Biochemist: The target is a DUF1236 domain-containing protein from Hyphomicrobiales: MIVESDVEPATVDFDINVGVAVPETVTLHPLPPRIIELVPAYRNYVYFILADGRIVIVEPSSHKVVYIIA

The starting nanobody, numbered sequentially, is: QVQLQESGGGLVQPGGSLRLSCAASGSSFSSALTGWYRQVPGKERELVATIMARGHEIFADSARGRFTISRGNAKNTVYLQMNNLKPEDTAVYYCWSLPRRRLHEDTWGQGTQVTVSS

The predicted pose of the binder on its target:
Amino acid sequence: MIVESDVEPATVDFDINVGVAVPETVTLHPLPPRIIELVPAYRNYVYFILADGRIVIVEPSSHKVVYIIA
Amino acid sequence: QVQLQESGGGLVQPGGSLRLSCAASGSSFSSALTGWYRQVPGKERELVATIMARGHEIFADSARGRFTISRGNAKNTVYLQMNNLKPEDTAVYYCWSLPRRRLHEDTWGQGTQVTVSS
Repeated sequence: MIVESDVEPATVDFDINVGVAVPETVTLHPLPPRIIELVPAYRNYVYFILADGRIVIVEPSSHKVVYIIA
Repeated sequence: QVQLQESGGGLVQPGGSLRLSCAASGSSFSSALTGWYRQVPGKERELVATIMARGHEIFADSARGRFTISRGNAKNTVYLQMNNLKPEDTAVYYCWSLPRRRLHEDTWGQGTQVTVSS
């Protein structure tokens, strides 16, 4: 059985801030259980990781950044 | 890979203060989400506070305004300052660490008892 792999960081060429739309080329993943415990309001949201380690939470319906864990 | 050791627990009267320490060995806390959970026997563990590598802090509602969290200078130590302690804060407090690139592979300390009683 394949062990669940860690998420690869995304590379973007623009500033990531709350409210910014995330391009369709960025792969988005369901939030891990431990992260949901930290930010339970976003339990049904998706995320990606930047190379600098920021965890970017995205609203699935709008593809907009709603929260950044730095 | 990283090993965590808590210290600073003990018995304190209501209204008192304690400072918990968590030391990492084998690796540093850099690039990790780090913080504290607590557990009352017979109940599930609950988040108390988390601090990120860049200083972002998250607190449970029960801790907000009474507890603060910080890192030591070498970034291999995390502190939880607990003020105005109440009997309901009695629990085993666990240091916890989660590497950012491995968000399913958390590490836990062995726990330190905090008892708030007259």

Structural biologist: All structures and outcomes here are computed, and none has been checked by experiment.

Biochemist: How does Thr50Phe + His56Trp, in the binder's CDR2, affect the bound state?

Structural biologist: It is predicted to be destabilised. Neither the start nor this more aromatic variant docks convincingly, so contacts cannot say why.

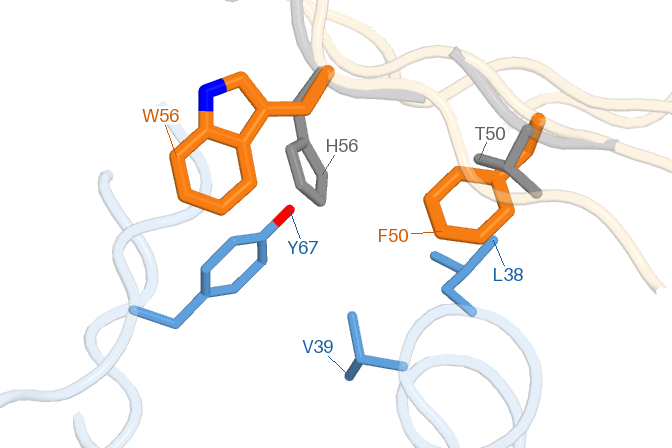
Thr50Phe + His56Trp superposed near target Leu38, Val39 and Tyr67, with old side chains gray, new ones orange and target residues blue. The close-ups each come from a single predicted structure, whose polar contacts are dashed; only those that persist from model to model count as bonds in the text.

Biochemist: How would you classify Arg54Glu + Ile58Phe, also in CDR2?

Structural biologist: Affinity-reducing, by prediction. With a charge reversed and a ring added, the pose remains uncertain.

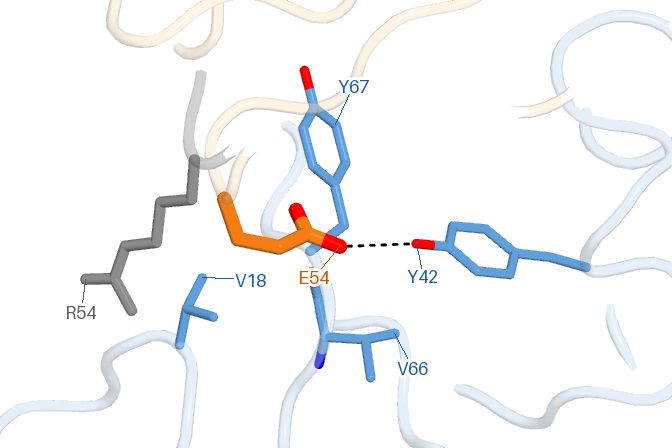
Arg54Glu superposed near target Val18, Tyr42, Val66 and Tyr67.

Biochemist: Does Arg54His gain or lose affinity?

Structural biologist: Neither; predicted affinity is about unchanged. The shorter, mostly neutral side chain still yields no dependable pose.

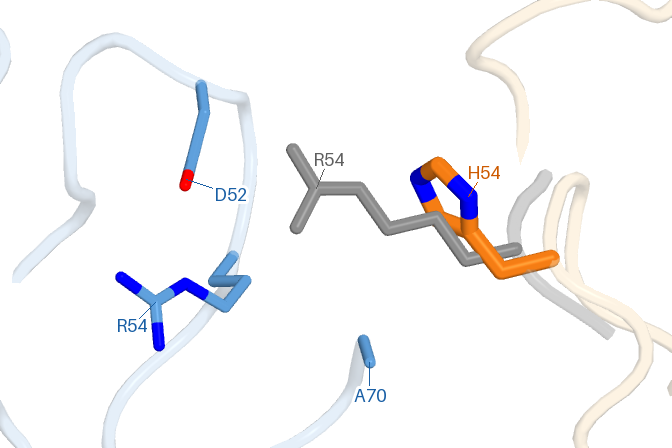
Arg54His with target Asp52, Arg54 and Ala70.

Biochemist: What is the expected effect of Arg54Tyr with CDR3's Leu98Ser?

Structural biologist: Diminished binding is expected. The docking is too unsettled to blame either change.

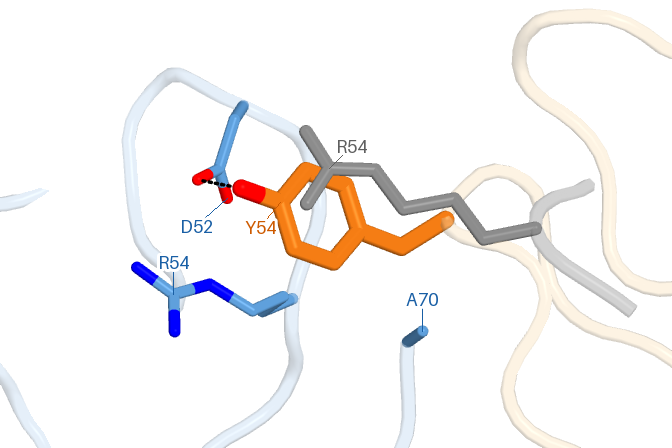
Arg54Tyr with target Asp52, Arg54 and Ala70.

Biochemist: What does Trp96Gln + Leu103Pro do to affinity?

Structural biologist: Reduces it, in the model. CDR3 gives up hydrophobic bulk, but there are no trustworthy contacts to compare.

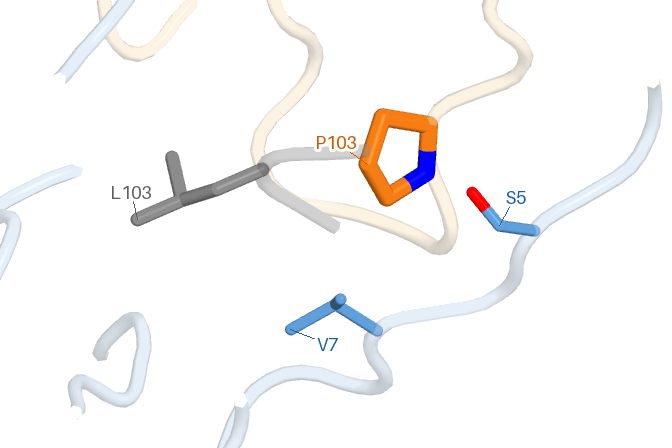
Leu103Pro superposed near target Ser5 and Val7.

Biochemist: How does the bound state respond to Arg102Thr + Leu103Lys?

Structural biologist: It is modelled as less stable, again without a reliable pose. The start remains the baseline.

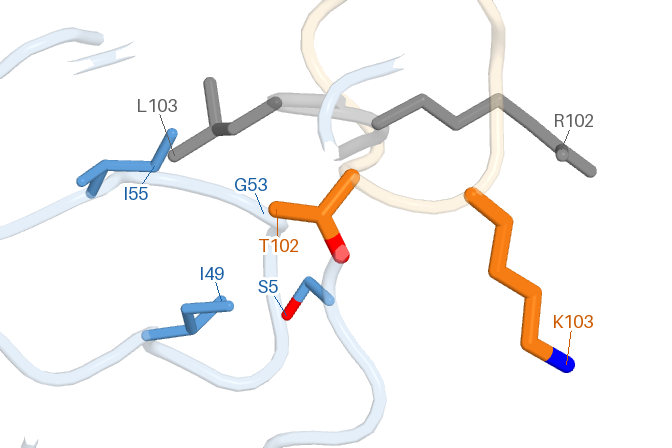
Arg102Thr + Leu103Lys superposed near target Ser5, Ile49, Gly53 and Ile55.

Biochemist: How would you class Met52Phe + His104Tyr?

Structural biologist: As predicted to enhance affinity, and it becomes the baseline. A credible pose emerges, with binder Phe52 against target Ile69 and binder Tyr104 against target Pro32 and Pro33. Aromatic rings suit such nonpolar surfaces, though either change could be responsible.

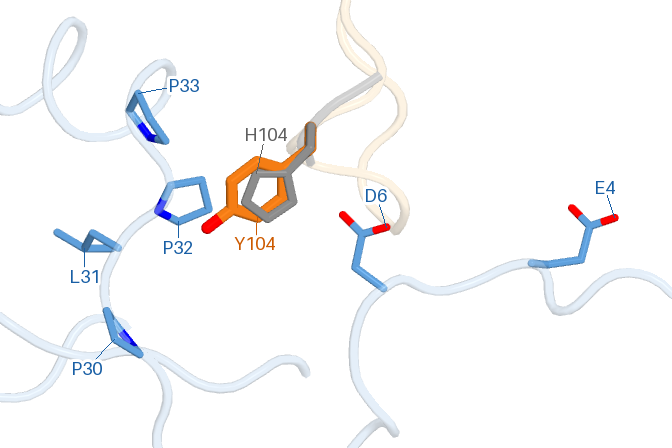
His104Tyr with target Glu4, Asp6 and Pro30 through Pro33.

Biochemist: Is affinity gained or lost with Ala53Val + Arg100Val?

Structural biologist: A gain is predicted, and both are kept. Binder Arg100 hydrogen-bonds to the backbone of target Gly53, Ile69 and Ala70; valine instead rests on target Ile49 and Ile55. Binder Val53 meets target Gly53, whereas alanine only grazes target Ala70. Binder Arg54 and Gly55 gain backbone hydrogen bonds with Ala70, and binder His56 bonds to target Tyr67. Removing the long arginine may let CDR2 settle there.

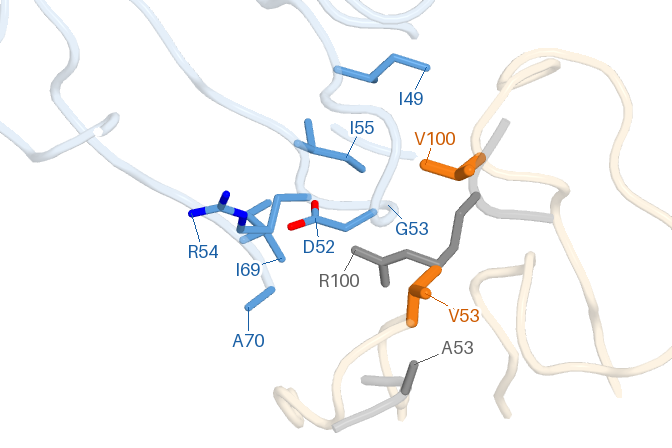
Ala53Val + Arg100Val with target Ile49, Asp52 through Ile55, Ile69 and Ala70.

Biochemist: What should we expect from Leu98Tyr?

Structural biologist: Weaker predicted binding. Leucine lies against the target's helix at Arg34, and tyrosine also reaches Ile35. That extra contact doesn't explain the loss; perhaps the rigid ring fits awkwardly.

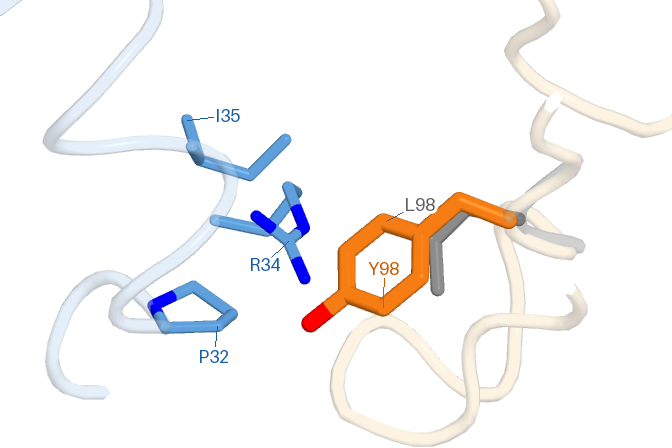
Leu98Tyr with target Pro32, Arg34 and Ile35.

Biochemist: What happens to affinity with His56Phe + Val100Pro?

Structural biologist: It falls sharply in the prediction, and the pose becomes unreliable. Phenylalanine cannot make histidine's hydrogen bond to target Tyr67, and proline may distort the loop where valine meets target Ile49 and Ile55. Either could be the cause.

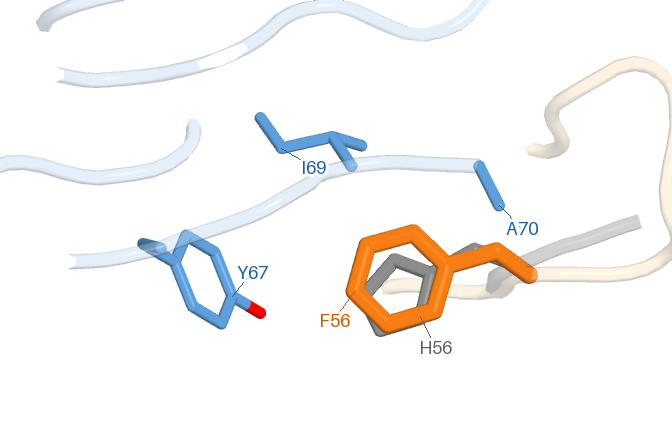
His56Phe superposed near target Tyr67, Ile69 and Ala70.

Biochemist: What is the impact of Thr50Arg on the bound state?

Structural biologist: It is computed to be destabilised, with no convincing pose left. Threonine sits against target Leu38, a nonpolar spot that probably accommodates a long, charged side chain poorly.

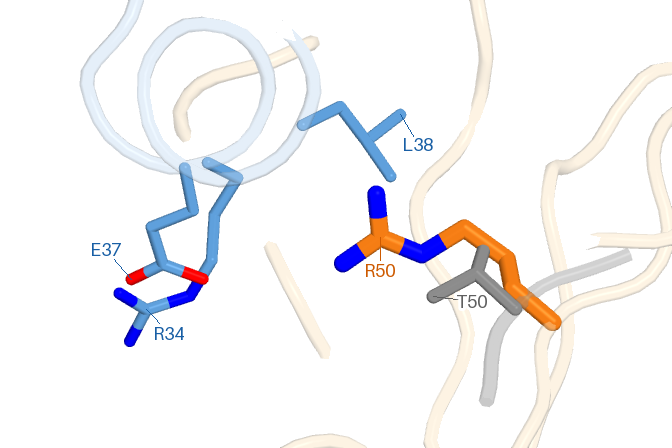
Thr50Arg with target Arg34, Glu37 and Leu38.

Biochemist: Which class does Leu98Met fall into?

Structural biologist: Affinity-enhancing, as modelled, so it joins the baseline. Methionine keeps target Arg34 and adds Ile35, as tyrosine does, but its flexibility may allow an easier fit. Binder Tyr104 meanwhile leaves the target's prolines to hydrogen-bond with the backbone of Glu4 and Ser5.

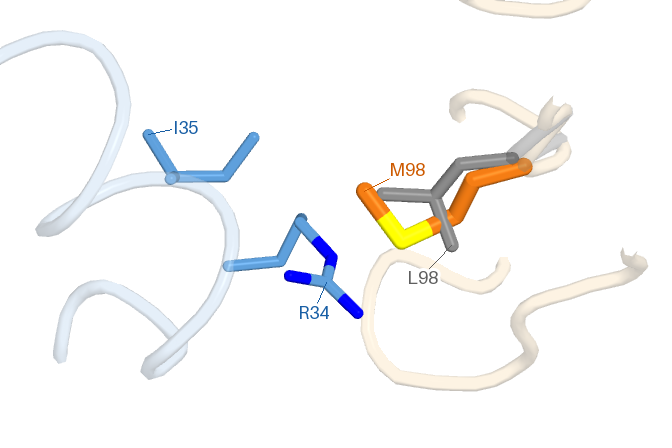
Leu98Met with target Arg34 and Ile35.

Biochemist: Does His56Val + Leu103Val gain or lose affinity?

Structural biologist: It loses a great deal of predicted affinity. Binder position 56 gives up the hydrogen bond to target Tyr67 and its contact with Ile69. Binder Leu103 spans target Pro32, Ile35 and Tyr47, but the shorter valine reaches only Pro32. Contacts elsewhere go too, including binder Tyr37 against target Arg34.

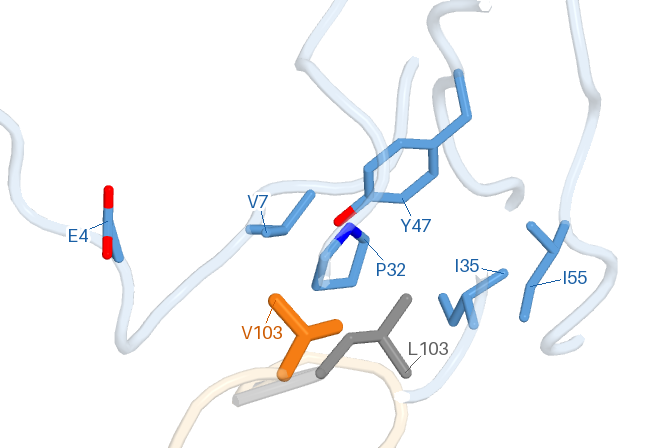
Leu103Val with target Glu4, Val7, Pro32, Ile35, Tyr47 and Ile55.

Biochemist: What is the expected effect of Arg102Asn + Asp106Glu?

Structural biologist: Enhanced binding is expected, and both carry forward. Binder position 102 trades a salt bridge with target Asp6 for a hydrogen bond to the backbone of target Glu4. The longer Glu106 retains aspartate's salt bridge with target Arg34, and binder Tyr104 swaps its backbone bonds for the prolines again. Which shift matters most is unclear.

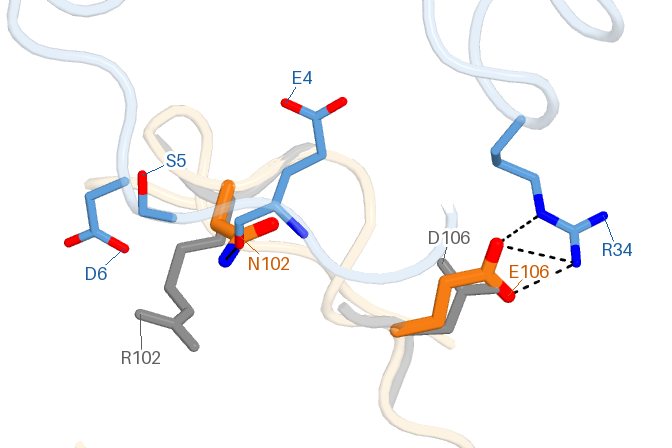
Arg102Asn + Asp106Glu with target Glu4, Ser5, Asp6 and Arg34.

Biochemist: What does Tyr104Val + Glu106Lys do to affinity?

Structural biologist: Reduces it greatly, by prediction. Valine loses the ring's contacts with target Glu4, Pro32 and Pro33, while lysine breaks the salt bridge and would repel target Arg34. Binder Trp96 also loses Arg34, and binder Asn102 its hydrogen bond.

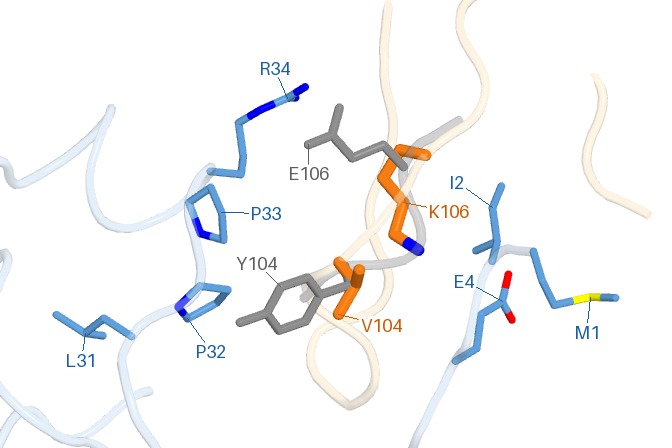
Tyr104Val + Glu106Lys with target Met1, Ile2, Glu4 and Leu31 through Arg34.

Biochemist: How does the bound state fare with Arg101Lys + Asn102Leu?

Structural biologist: It is strongly destabilised in the model. Lysine preserves the backbone bond to target Val7 and the salt bridge with Glu8, but touches Pro9 instead of Ile49. Leucine forfeits the bond to target Glu4 and only brushes Ser5 and Asp6. That polar loop may disfavor a greasy partner, though the lysine could contribute.

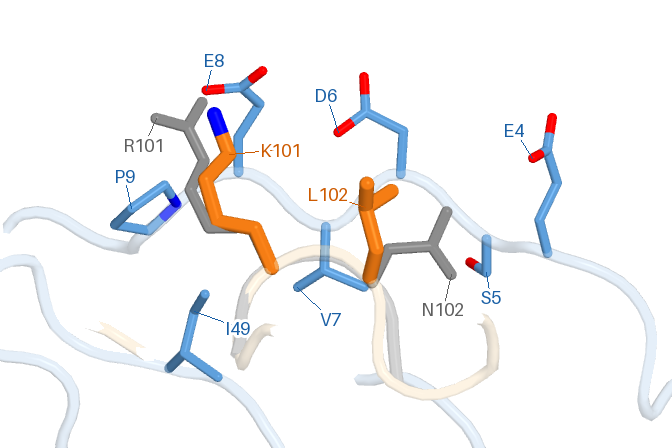
Arg101Lys + Asn102Leu with target Glu4 through Pro9 and Ile49.

Biochemist: How would you classify CDR1's Leu33Ile together with His56Glu?

Structural biologist: Affinity-enhancing in the prediction, making it the baseline. Binder Ile33 only skims target Ile35 and Ile55, whereas leucine sits against Ile55. Binder Glu56 keeps the Tyr67 hydrogen bond and contacts with target Ile69 and Ala70, and its side chain takes over the bond to Ala70's backbone. A polar tip seems useful here, but neither change is isolated.

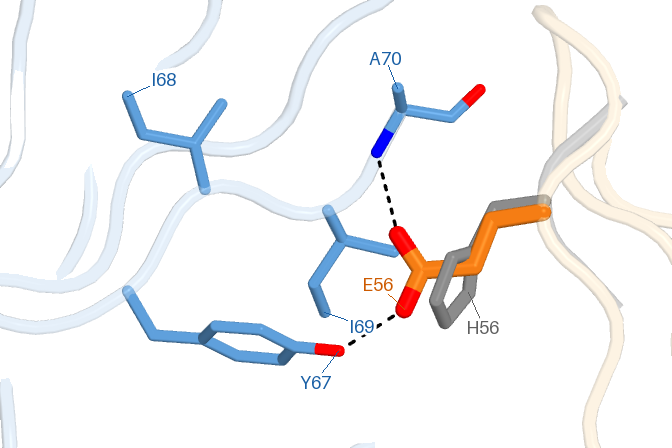
His56Glu with target Tyr67 through Ala70.

Biochemist: Does Ala32Ser + Met98Leu gain or lose affinity?

Structural biologist: Neither; the prediction is about level, and the baseline stands. Binder position 32, in CDR1, makes no lasting contact either way. Leucine keeps target Arg34 but drops Ile35, while binder Phe52 loses Ile55 and Glu56 loses packing against Ala70. Methionine's earlier advantage may therefore depend on context.

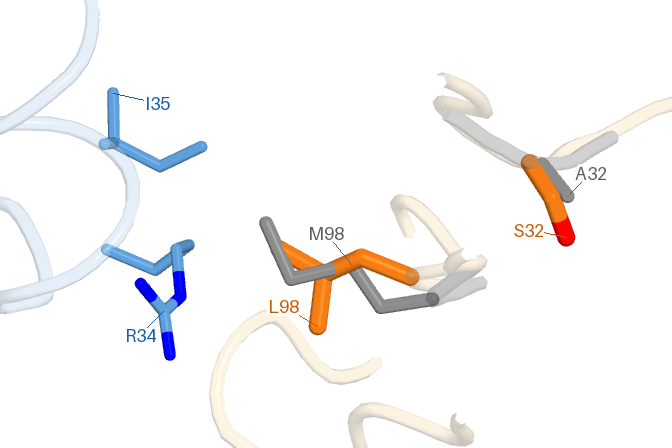
Ala32Ser + Met98Leu with target Arg34 and Ile35.

Biochemist: Which design is best overall?

Structural biologist: The one carrying Leu33Ile + Met52Phe + Ala53Val + His56Glu + Leu98Met + Arg100Val + Arg102Asn + His104Tyr + Asp106Glu. It has a confidently modelled interface and is predicted to bind far better than the start: QVQLQESGGGLVQPGGSLRLSCAASGSSFSSAITGWYRQVPGKERELVATIFVRGEEIFADSARGRFTISRGNAKNTVYLQMNNLKPEDTAVYYCWSMPVRNLYEETWGQGTQVTVSS

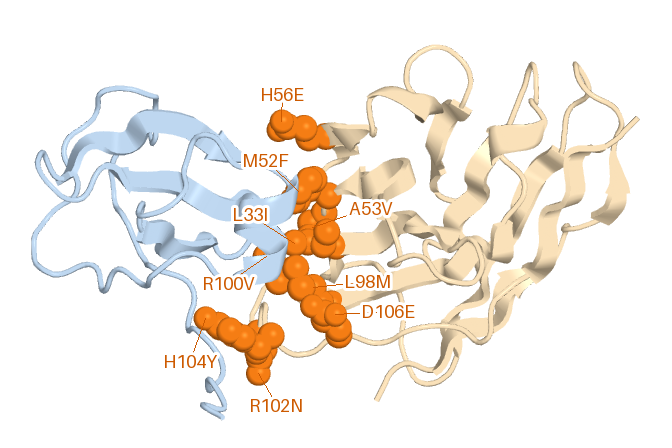
The final complex, target pale blue and binder pale orange, with side chains that differ from the start as orange spheres.

Biochemist: What does this target want from a binder?

Structural biologist: The predictions favor hydrophobic cover with well-placed polar partners. On the target's helix, Arg34 takes an acid at binder 106, a hydrogen bond from framework Tyr37, and packing from binder Trp96, Trp108 and methionine or leucine at 98. Target Leu38 is covered by binder Leu47, Thr50, Phe52 and Ile58.

On the target's strands, Ile55 and Ile69 suit an aromatic at binder 52, Gly53 suits valines at 53 and 100, and Tyr67 suits a hydrogen-bonding residue at 56. Binder Leu103 reaches target Ile35 and Tyr47, and Tyr104 covers the prolines. The target's N-terminal loop pairs with binder Arg101 and Asn102.

The predictions disfavor arginine at binder 50 and tyrosine at 98. With less certainty, because the changes come in pairs, they also argue against nonpolar residues at 56 or 102, proline at 100, smaller side chains at 103 or 104, and a positive charge at 106.